The surface of the sulfurtransferase TusA covered by this antibody Fv was built around several beta strands, with a helix and short loops alongside. It mixed exposed acidic and basic side chains with hydrophobic patches and accessible backbone.

Target sequence: MTTTKLDLTGLKCPLPALKTRKALKSVTPGDFLEVHCTDPLSVIDIPNLIRETGDKVEITERSDARIVFLIEKTNGTIDKSNNASPRT

Starting design: VH: EVQLVQSGAEVKKPGASVKVSCKASGYTSRILDIHWVRQAPGQGLEWIGYIVGAIGKTTYRRKFQGRVTMTADTSTSTVYMELSSLRSEDTAVYYCARPGVWISLLGQLHYWGQGTLVTVSS VL: DVQVTQSPSSLSASVGDRVTITCRSSQSLDSFFGFPGLSWYLHKPGKAPQLLIYEASNRASGVPDRFSGSGSGTDFTLTISSLQPEDFATYYCQQHLNNVGTFGQGTKVEIK

Predicted starting complex, target first:
Amino acid sequence: MTTTKLDLTGLKCPLPALKTRKALKSVTPGDFLEVHCTDPLSVIDIPNLIRETGDKVEITERSDARIVFLIEKTNGTIDKSNNASPRT
Amino acid sequence: EVQLVQSGAEVKKPGASVKVSCKASGYTSRILDIHWVRQAPGQGLEWIGYIVGAIGKTTYRRKFQGRVTMTADTSTSTVYMELSSLRSEDTAVYYCARPGVWISLLGQLHYWGQGTLVTVSS
Amino acid sequence: DVQVTQSPSSLSASVGDRVTITCRSSQSLDSFFGFPGLSWYLHKPGKAPQLLIYEASNRASGVPDRFSGSGSGTDFTLTISSLQPEDFATYYCQQHLNNVGTFGQGTKVEIK
């Protein structure tokens, strides 16, 4: 089990989602990608990206102007109830 | 659907340690973000800390720093909380809890275990 | 540490009453990411706590619409529009700013 860290602090839309998508291509199923963001839009963009990829995501840290997403790379099984839209 | 099942009640003497388990099922993410909360008799809820099981990240309330250790076994979806140097005031019901997937923007505890009574007496 | 204080500590009410409980934080709970770090719970003896409201005003799944939350910054309110027999319990607010959770001391709602 391996966790790759991706520091996207200081980056703004659309870069956090684009770089997260690229990084996920290199993550083996069963491993994790830990993404660090400071863009307020990331709370929408990252979960929406992960809904498209079928992986799993949780927010595991929020401090001051930083938020951390932990993404579990899956083997392609999609659980729609876990990835339902968070905001309208 | 999501269930958190805790280990059974414990009776301990002052100075001993206790280790309470919390097994998650019905939601199979191996991220395993679990918080611990206790309630002593006649007292309110007291947050102890949390662990992100997948990466072993822990955060403890300052009051418990040095006495509490949280660990995880992601292969069994189980988290453990160990509290050492027990005192009578540590007598409480201990709960594990976790955020919901889309309301987990930090610490909103949607799913709760059944609680584990820990009694510390001579 | 961020402190949260509830008011009142207890109250007596009848079925059908409107009940209001307040929570005051020692620091602003506004989030840079737009979501206040304040939740409300119901707790009955012998049962696990139940999440009622998250992010100050959002009702958790399965929670009746008589429960509502409001507020921002340092002042927050839980309102029960028409108290039901199952609502006699202890209510807690919880702040979770910067990864540290702190509960208020609780408000016990008793039958009059």
């Amino acid at each position: 089990m391996t966790t790759t860290k991706l520091d996207l602090t200081g980056l703004k839309c659309p870069l956090p989602a684009l770089k997260t998508r690229k990084a996920l291509k290199s993550v083996t199923p069963g491993d994790f990608l830990e993404v660090h963001c400071t863009d307020p839009l990331s709370v929408i963009d990252i979960p929406n990206l992960i809904r498209e990829t079928g992986d799993k995501v949780e927010i595991t840290e929020r401090s001051d102007a930083r938020i951390v997403f932990l993404i579990e790379k899956t083997n392609g099984t999609i659980d729609k109830s876990n990835n339902a839209s968070p905001r309208t | 659907e999501v269930q958190l099942v805790q280990s059974g009640a414990e009776v301990k003497k002052p100075g001993a340690s206790v280790k309470v388990s919390c097994k998650a099922s019905g939601y199979t993410s191996r991220i395993l973000d679990i918080h611990w909360v206790r309630q002593a008799p006649g007292q309110g809820l007291e947050w102890i800390g949390y662990i992100v099981g997948a990466i072993g990240k822990t955060t403890y309330r300052r009051k418990f720093q040095g006495r509490v250790t949280m660990t995880a076994d992601t292969s069994t979806s189980t988290v453990y909380m160990e509290l050492s140097s027990l005192r009578s005031e540590d007598t409480a019901v201990y709960y594990c809890a976790r955020p919901g997937v889309w309301i987990s923007l930090l610490g909103q505890l949607h799913y709760w275990g059944q609680g584990t009574l820990v009694t510390v007496s001579s | 540490d961020v402190q949260v204080t509830q008011s009142p500590s207890s109250l007596s009410a009848s079925v059908g009453d409107r009940v209001t409980i307040t929570c005051r934080s020692s620091q602003s709970l506004d989030s840079f990411f737009g979501f206040p770090g304040l939740s409300w719970y119901l707790h009955k003896p012998g049962k696990a706590p139940q999440l009622l409201i998250y992010e100050a005003s959002n009702r958790a799944s399965g929670v009746p619409d008589r429960f509502s939350g409001s507020g921002s910054g340092t002042d927050f309110t839980l309102t029960i529009s028409s108290l039901q027999p199952e609502d006699f319990a202890t209510y807690y607010c919880q702040q979770h700013l910067n990864n540290v959770g702190t509960f208020g001391q609780g408000t016990k709602v008793e039958i009059k």

All structures and outcomes here are model predictions, and none has been checked by experiment. Binder residues carry HC or LC for the heavy or light chain, and unprefixed residues belong to TusA. Numbering runs sequentially along each chain, without an antibody scheme. Each trial edited the baseline, the best design up to that point.

Trial 1 made HC D33T in CDR-H1 and was predicted to be highly beneficial. The original aspartate sat close to the target's Glu58, placing two negative charges together, whereas threonine formed a hydrogen bond with it. Trading repulsion for a polar partner probably explained the gain, perhaps helped by new packing of HC Ile103 against Pro47 and Ile59. The edit entered the baseline.

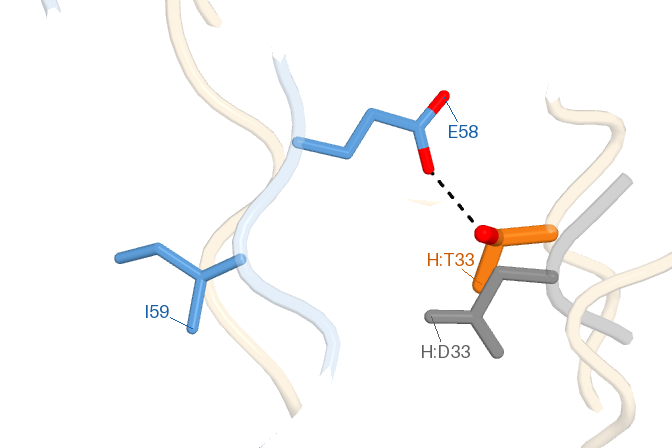
HC D33T beside Glu58 and Ile59, with the old side chain gray, the new one orange and target residues blue. Each close-up shows one of several predicted models, with close polar atoms joined by dashes; the text goes by what most predictions agree on, which may be fewer bonds.

Trial 2 combined HC V101G and HC L105G in CDR-H3 and scored about level with the baseline. Both side chains had only grazed the target, at Asn82 and Ile59 respectively, and the glycines did likewise. Elsewhere, a backbone hydrogen bond to Ile59 was lost while bonds to Arg62 and Arg87 appeared. Neither side chain seemed to contribute much, and the baseline stood.

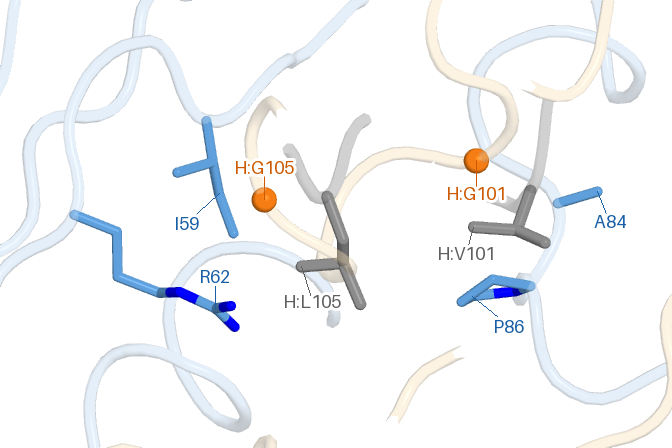
HC V101G and HC L105G with target Ile59, Arg62, Ala84 and Pro86.

Trial 3 paired HC I55D with LC F32W and was expected to reduce affinity. In CDR-L1, tryptophan spread beyond phenylalanine's contacts with Pro40 and Asp64 and hydrogen-bonded to the backbone of Ser63 and Asp64. In CDR-H2, however, aspartate gave up isoleucine's packing against Leu70 and put a negative charge near Glu34. That penalty may have outweighed the added contacts, though the edits were not tested separately. Both were dropped.

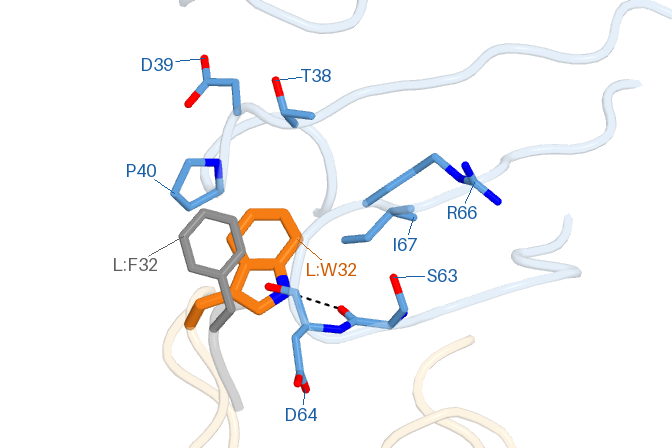
LC F32W among target residues including Thr38, Pro40, Ser63 and Asp64.

Trial 4 introduced HC L106P and LC F32S, and the design scored above the baseline. The CDR-H3 leucine had rested against Glu61 alone, while proline lay along Ile59, Thr60, Glu61 and Arg62. Serine kept only a faint touch on Pro40 and Asp64. Proline's compact, rigid ring plausibly fitted the loop to this strand, although the serine may have contributed too. Both edits were carried forward.

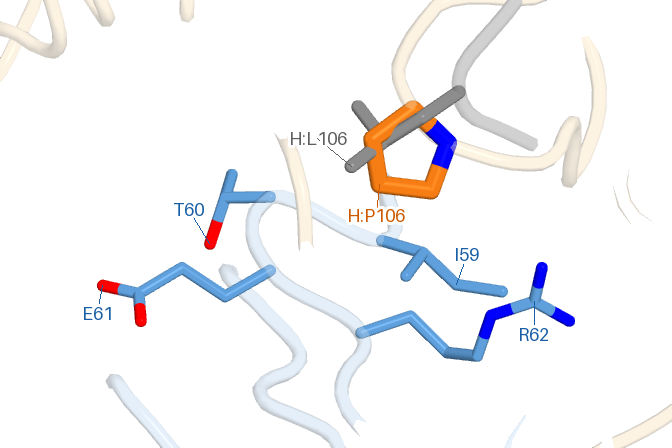
HC L106P alongside target Ile59, Thr60, Glu61 and Arg62.

Trial 5, HC W102F with LC F33M, was expected to give a weaker binder. The CDR-H3 tryptophan had packed against Pro47, Arg51 and Ser85, but its replacement hardly reached Pro47 and Val57. LC Phe33 had occupied a broad patch, of which methionine kept Thr38, Pro40, Arg66 and Ile67 while losing Val43, Arg62, Ser63 and Ala65. A flexible chain may have filled that site less well than a flat ring, though either edit could have been responsible. Neither was kept.

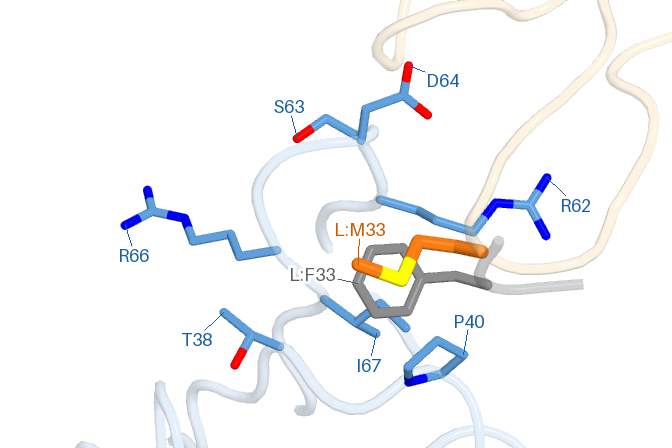
LC F33M with target residues including Thr38, Pro40, Arg62 and Ile67.

Trial 6 tested LC N98Y in CDR-L3 and was predicted to be neutral. Asparagine had touched Ser63 and hydrogen-bonded to the Asp64 backbone; tyrosine instead lay across Arg62, Ser63 and Asp64. HC Lys57 also lost its salt bridge to Glu61. Wider packing apparently balanced the polar losses, leaving the baseline unchanged.

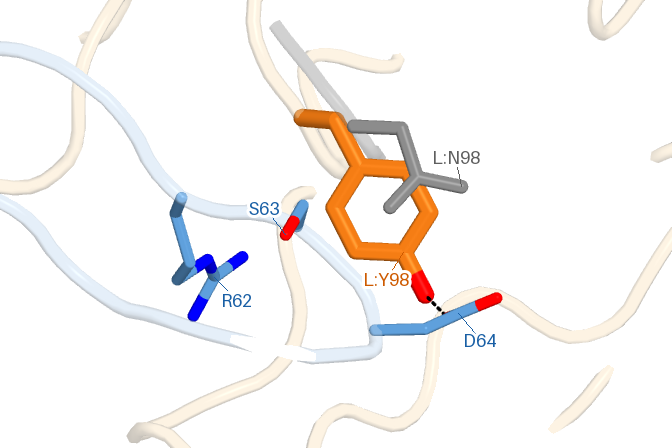
LC N98Y next to target Arg62, Ser63 and Asp64.

Trial 7 made HC W102M alone, with little expected effect on affinity. Methionine abandoned Pro47, Arg51 and Ser85 for Val57, and both it and HC Ser104 formed backbone hydrogen bonds with Ile59. This pairing with the strand may have compensated for the missing ring. The edit was not adopted, but tolerance here cast more suspicion on LC F33M in trial 5, without settling the matter.

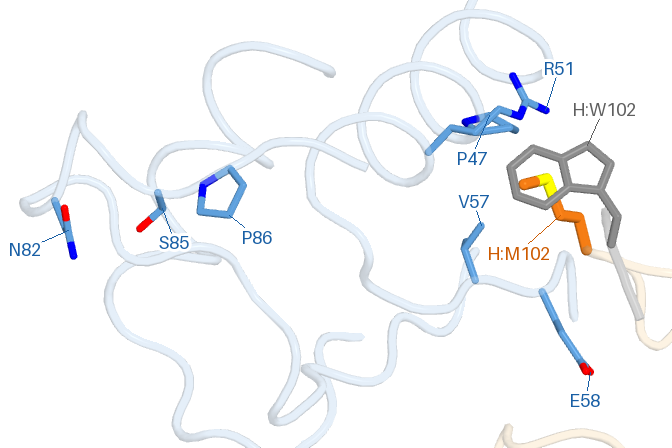
HC W102M with target residues including Pro47, Arg51, Val57 and Ser85.

Trial 8 brought LC L97W and LC N99R into CDR-L3 and scored about the same as the baseline. Tryptophan covered Arg62, Ser63 and Asp64, where leucine had only brushed Asp64. Arginine gained a salt bridge to Glu61 but surrendered asparagine's hydrogen bond to the Arg62 backbone. Exposed salt bridges often yield little because both partners must shed water, which may have applied here. The pair was set aside.

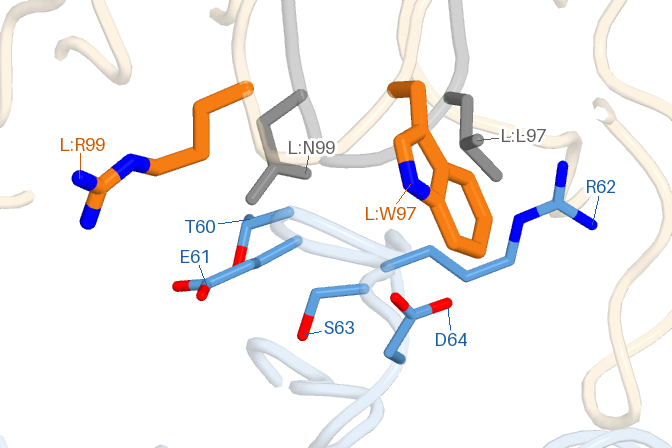
LC L97W and LC N99R along the target stretch from Thr60 to Asp64.

Trial 9 combined HC S104R with LC S31V and was predicted to be deleterious. Arginine, like the CDR-H3 serine before it, made only glancing contacts, including one with the positively charged Arg87. In CDR-L1, valine still leaned on Arg62 but lacked the hydroxyl that had hydrogen-bonded to it, and the LC Phe35 backbone lost its bond to Arg62 too. Depriving that arginine of polar partners was one plausible cost. Both edits were discarded.

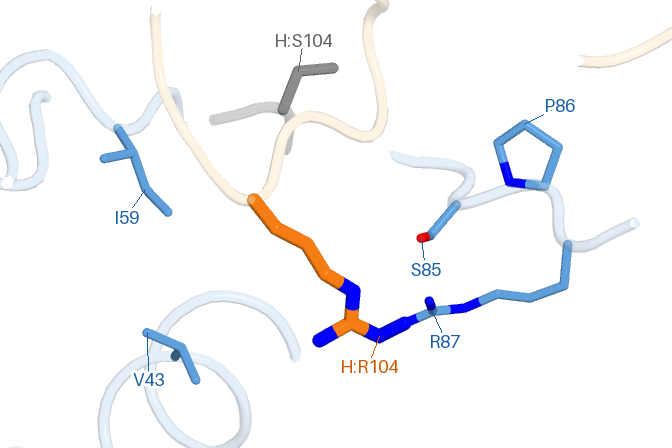
HC S104R near target Val43, Ile59, Ser85, Pro86 and Arg87.

Trial 10, HC G53E with HC L105N, scored far below the baseline and was rejected. HC position 53, in CDR-H2, had no stable target contact before or after, and asparagine loosened the packing of HC Leu105 against Arg62. These contacts did not explain so large a drop. Since glycine had been tolerated at HC 105 on an earlier baseline, one possibility was that CDR-H2 needed its own glycine to hold its shape.

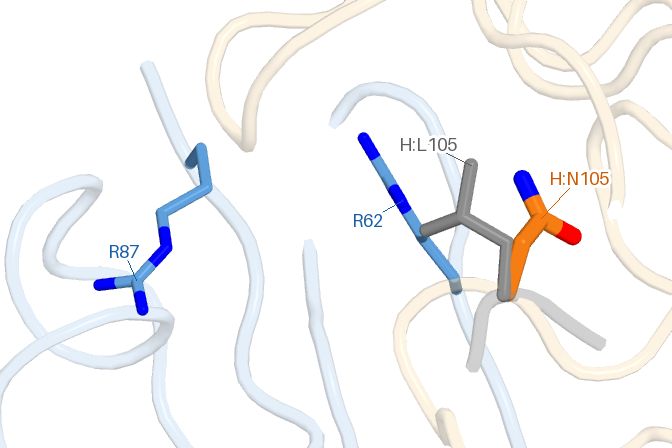
HC L105N with target Arg62 and Arg87.

Trial 11 placed LC S32E and LC G37Y in CDR-L1 and was expected to weaken binding. Glutamate settled against Pro40, which serine had scarcely touched. Tyrosine turned glycine's marginal contact with Arg62 into packing and a hydrogen bond, but LC Ser31 lost its bond to that arginine and HC Leu105 its packing. The bulky ring may have displaced partners that already suited Arg62. The baseline was retained.

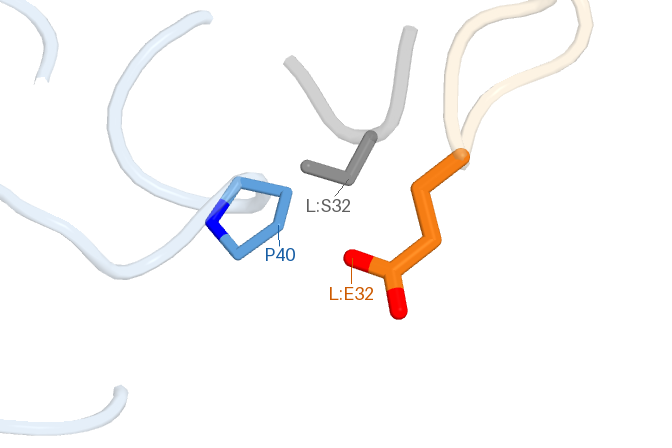
LC S32E near target Pro40, with the old binder laid onto the new pose.

Trial 12 made HC I103V in CDR-H3, an edit predicted to be neutral. The shorter side chain kept Pro47 and Ile59 but no longer reached Val57, while its backbone gained a hydrogen bond to Arg87. Either branched hydrophobic residue appeared adequate for this patch, and isoleucine stayed.

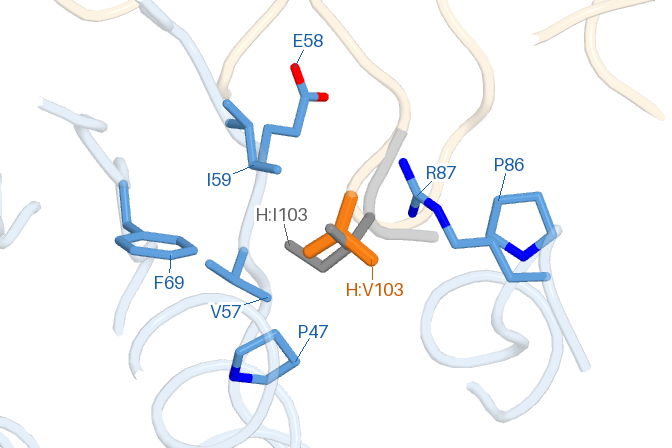
HC I103V among target residues including Pro47, Val57, Ile59 and Arg87.

Trial 13 paired HC T33R with LC N99D and was expected to reduce affinity sharply. Arginine bonded to the Ile59 backbone in place of threonine's hydrogen bond to Glu58, forming no salt bridge despite its complementary charge. Aspartate remained against Glu61, now acid beside acid, and lost asparagine's bond to the Arg62 backbone. Both edits removed a neutral polar partner, so either or both could have caused the fall. Neither went forward.

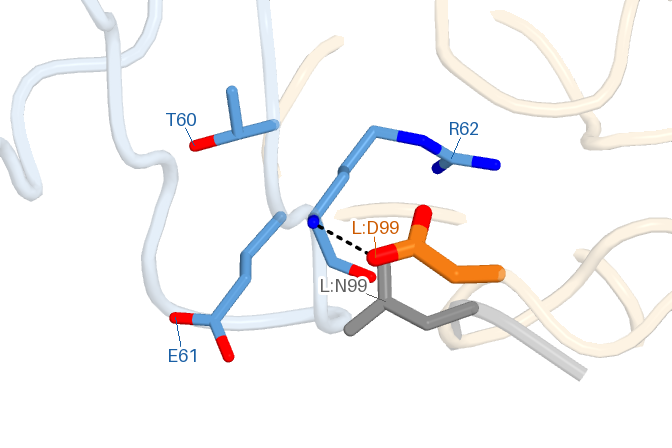
LC N99D beside target Thr60, Glu61 and Arg62.

Trial 14 tested HC R98H in CDR-H3 and scored below the baseline. Arginine had formed a salt bridge with Glu58, which the shorter, mostly uncharged histidine hardly reached. HC Ile103 and HC Pro106 also lost some packing. This single edit suggested that the arginine both matched the target's charge and helped seat the loop, and it was left in place.

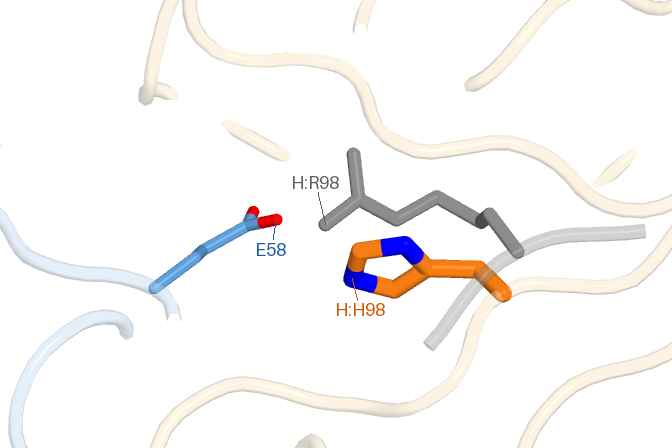
HC R98H with target Glu58.

Trial 15 made the adjacent edits HC A54P and HC I55T in CDR-H2 and was expected to enhance affinity. Proline kept alanine's contact with Phe32 and added Leu70. Threonine let go of Thr3 but stayed against Leu70, without the charge that aspartate had brought near Glu34 in trial 3. Fuller coverage of this hydrophobic patch, or a stiffer loop, may have explained the gain. The two edits joined the baseline together.

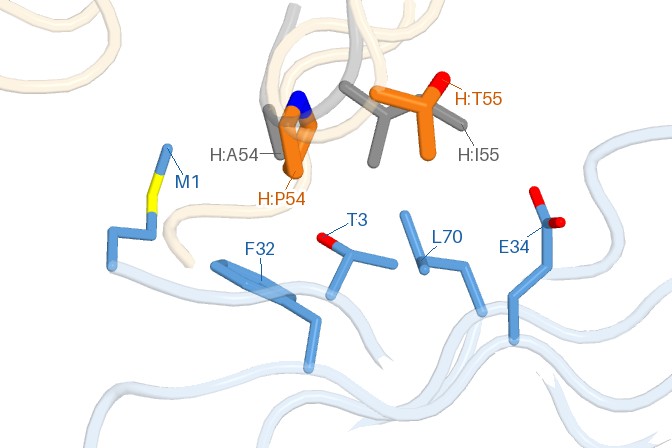
HC A54P and HC I55T with target Met1, Thr3, Phe32, Glu34 and Leu70.

Trial 16 combined HC P106G with LC D30N and was predicted to be deleterious. Glycine reduced proline's packing from Ile59 through Arg62 to a slight touch on Ile59, and LC Phe35 lost its backbone bond to Arg62. The CDR-L1 asparagine merely skimmed Asp64, where aspartate had made no lasting contact. Loss of the proline ring seemed the likelier cause, in keeping with trial 4, and the edits were dropped.

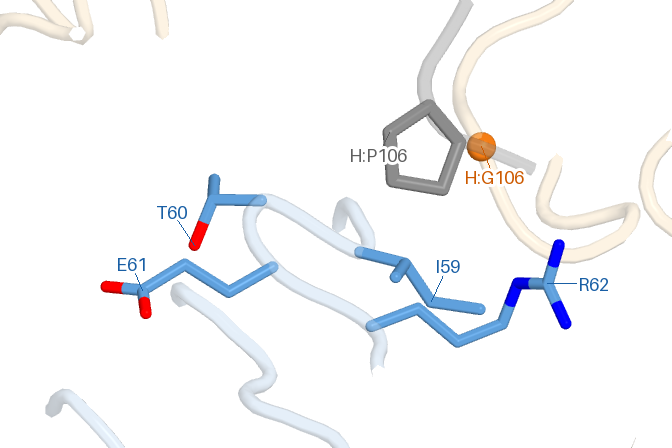
HC P106G alongside target Ile59, Thr60, Glu61 and Arg62.

The best design came from trial 15 and carried HC D33T, HC A54P, HC I55T, HC L106P and LC F32S. It scored far above the starting design, and its interface was predicted with confidence.

Final design: VH: EVQLVQSGAEVKKPGASVKVSCKASGYTSRILTIHWVRQAPGQGLEWIGYIVGPTGKTTYRRKFQGRVTMTADTSTSTVYMELSSLRSEDTAVYYCARPGVWISLPGQLHYWGQGTLVTVSS VL: DVQVTQSPSSLSASVGDRVTITCRSSQSLDSSFGFPGLSWYLHKPGKAPQLLIYEASNRASGVPDRFSGSGSGTDFTLTISSLQPEDFATYYCQQHLNNVGTFGQGTKVEIK

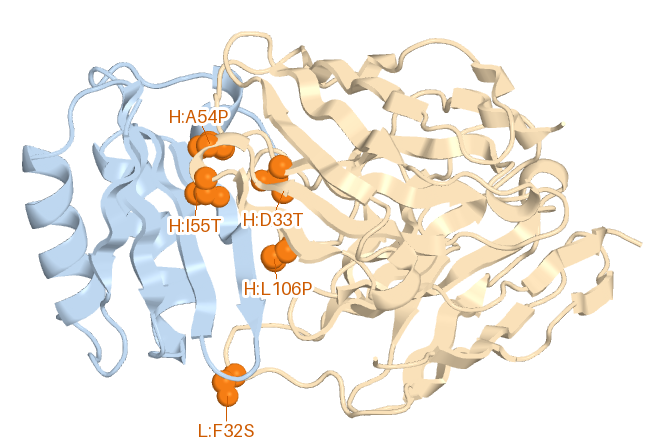
The whole final complex, with TusA pale blue, the binder pale orange and side chains that differ from the start as orange spheres.

Overall, the predictions favored a binder organized around the target strand from Glu58 to Arg62. Glu58 was best served by a small, neutral hydrogen-bonding residue at HC 33 and an arginine at HC 98. The preferred designs laid a proline at HC 106 along the strand and met Arg62 with polar groups, LC Ser31 for its side chain and LC Asn99 for its backbone. Around this core, they placed an aromatic ring at LC 33 against Pro40 and Val43, a branched hydrophobic residue at HC 103 against Pro47 and Ile59, and compact, uncharged residues at HC 54 and 55 over Phe32 and Leu70. Several of these preferences rested on paired edits and were correspondingly less certain.

The predictions disfavored an acid facing Glu58, and probably acids near Glu34 or Glu61 as well. Designs that disturbed the partners of Arg62 or replaced HC Gly53 also fared poorly. Extra contact alone was not enough: larger aromatics in the light-chain loops repeatedly touched more of TusA, yet no design carrying them was predicted to bind more strongly.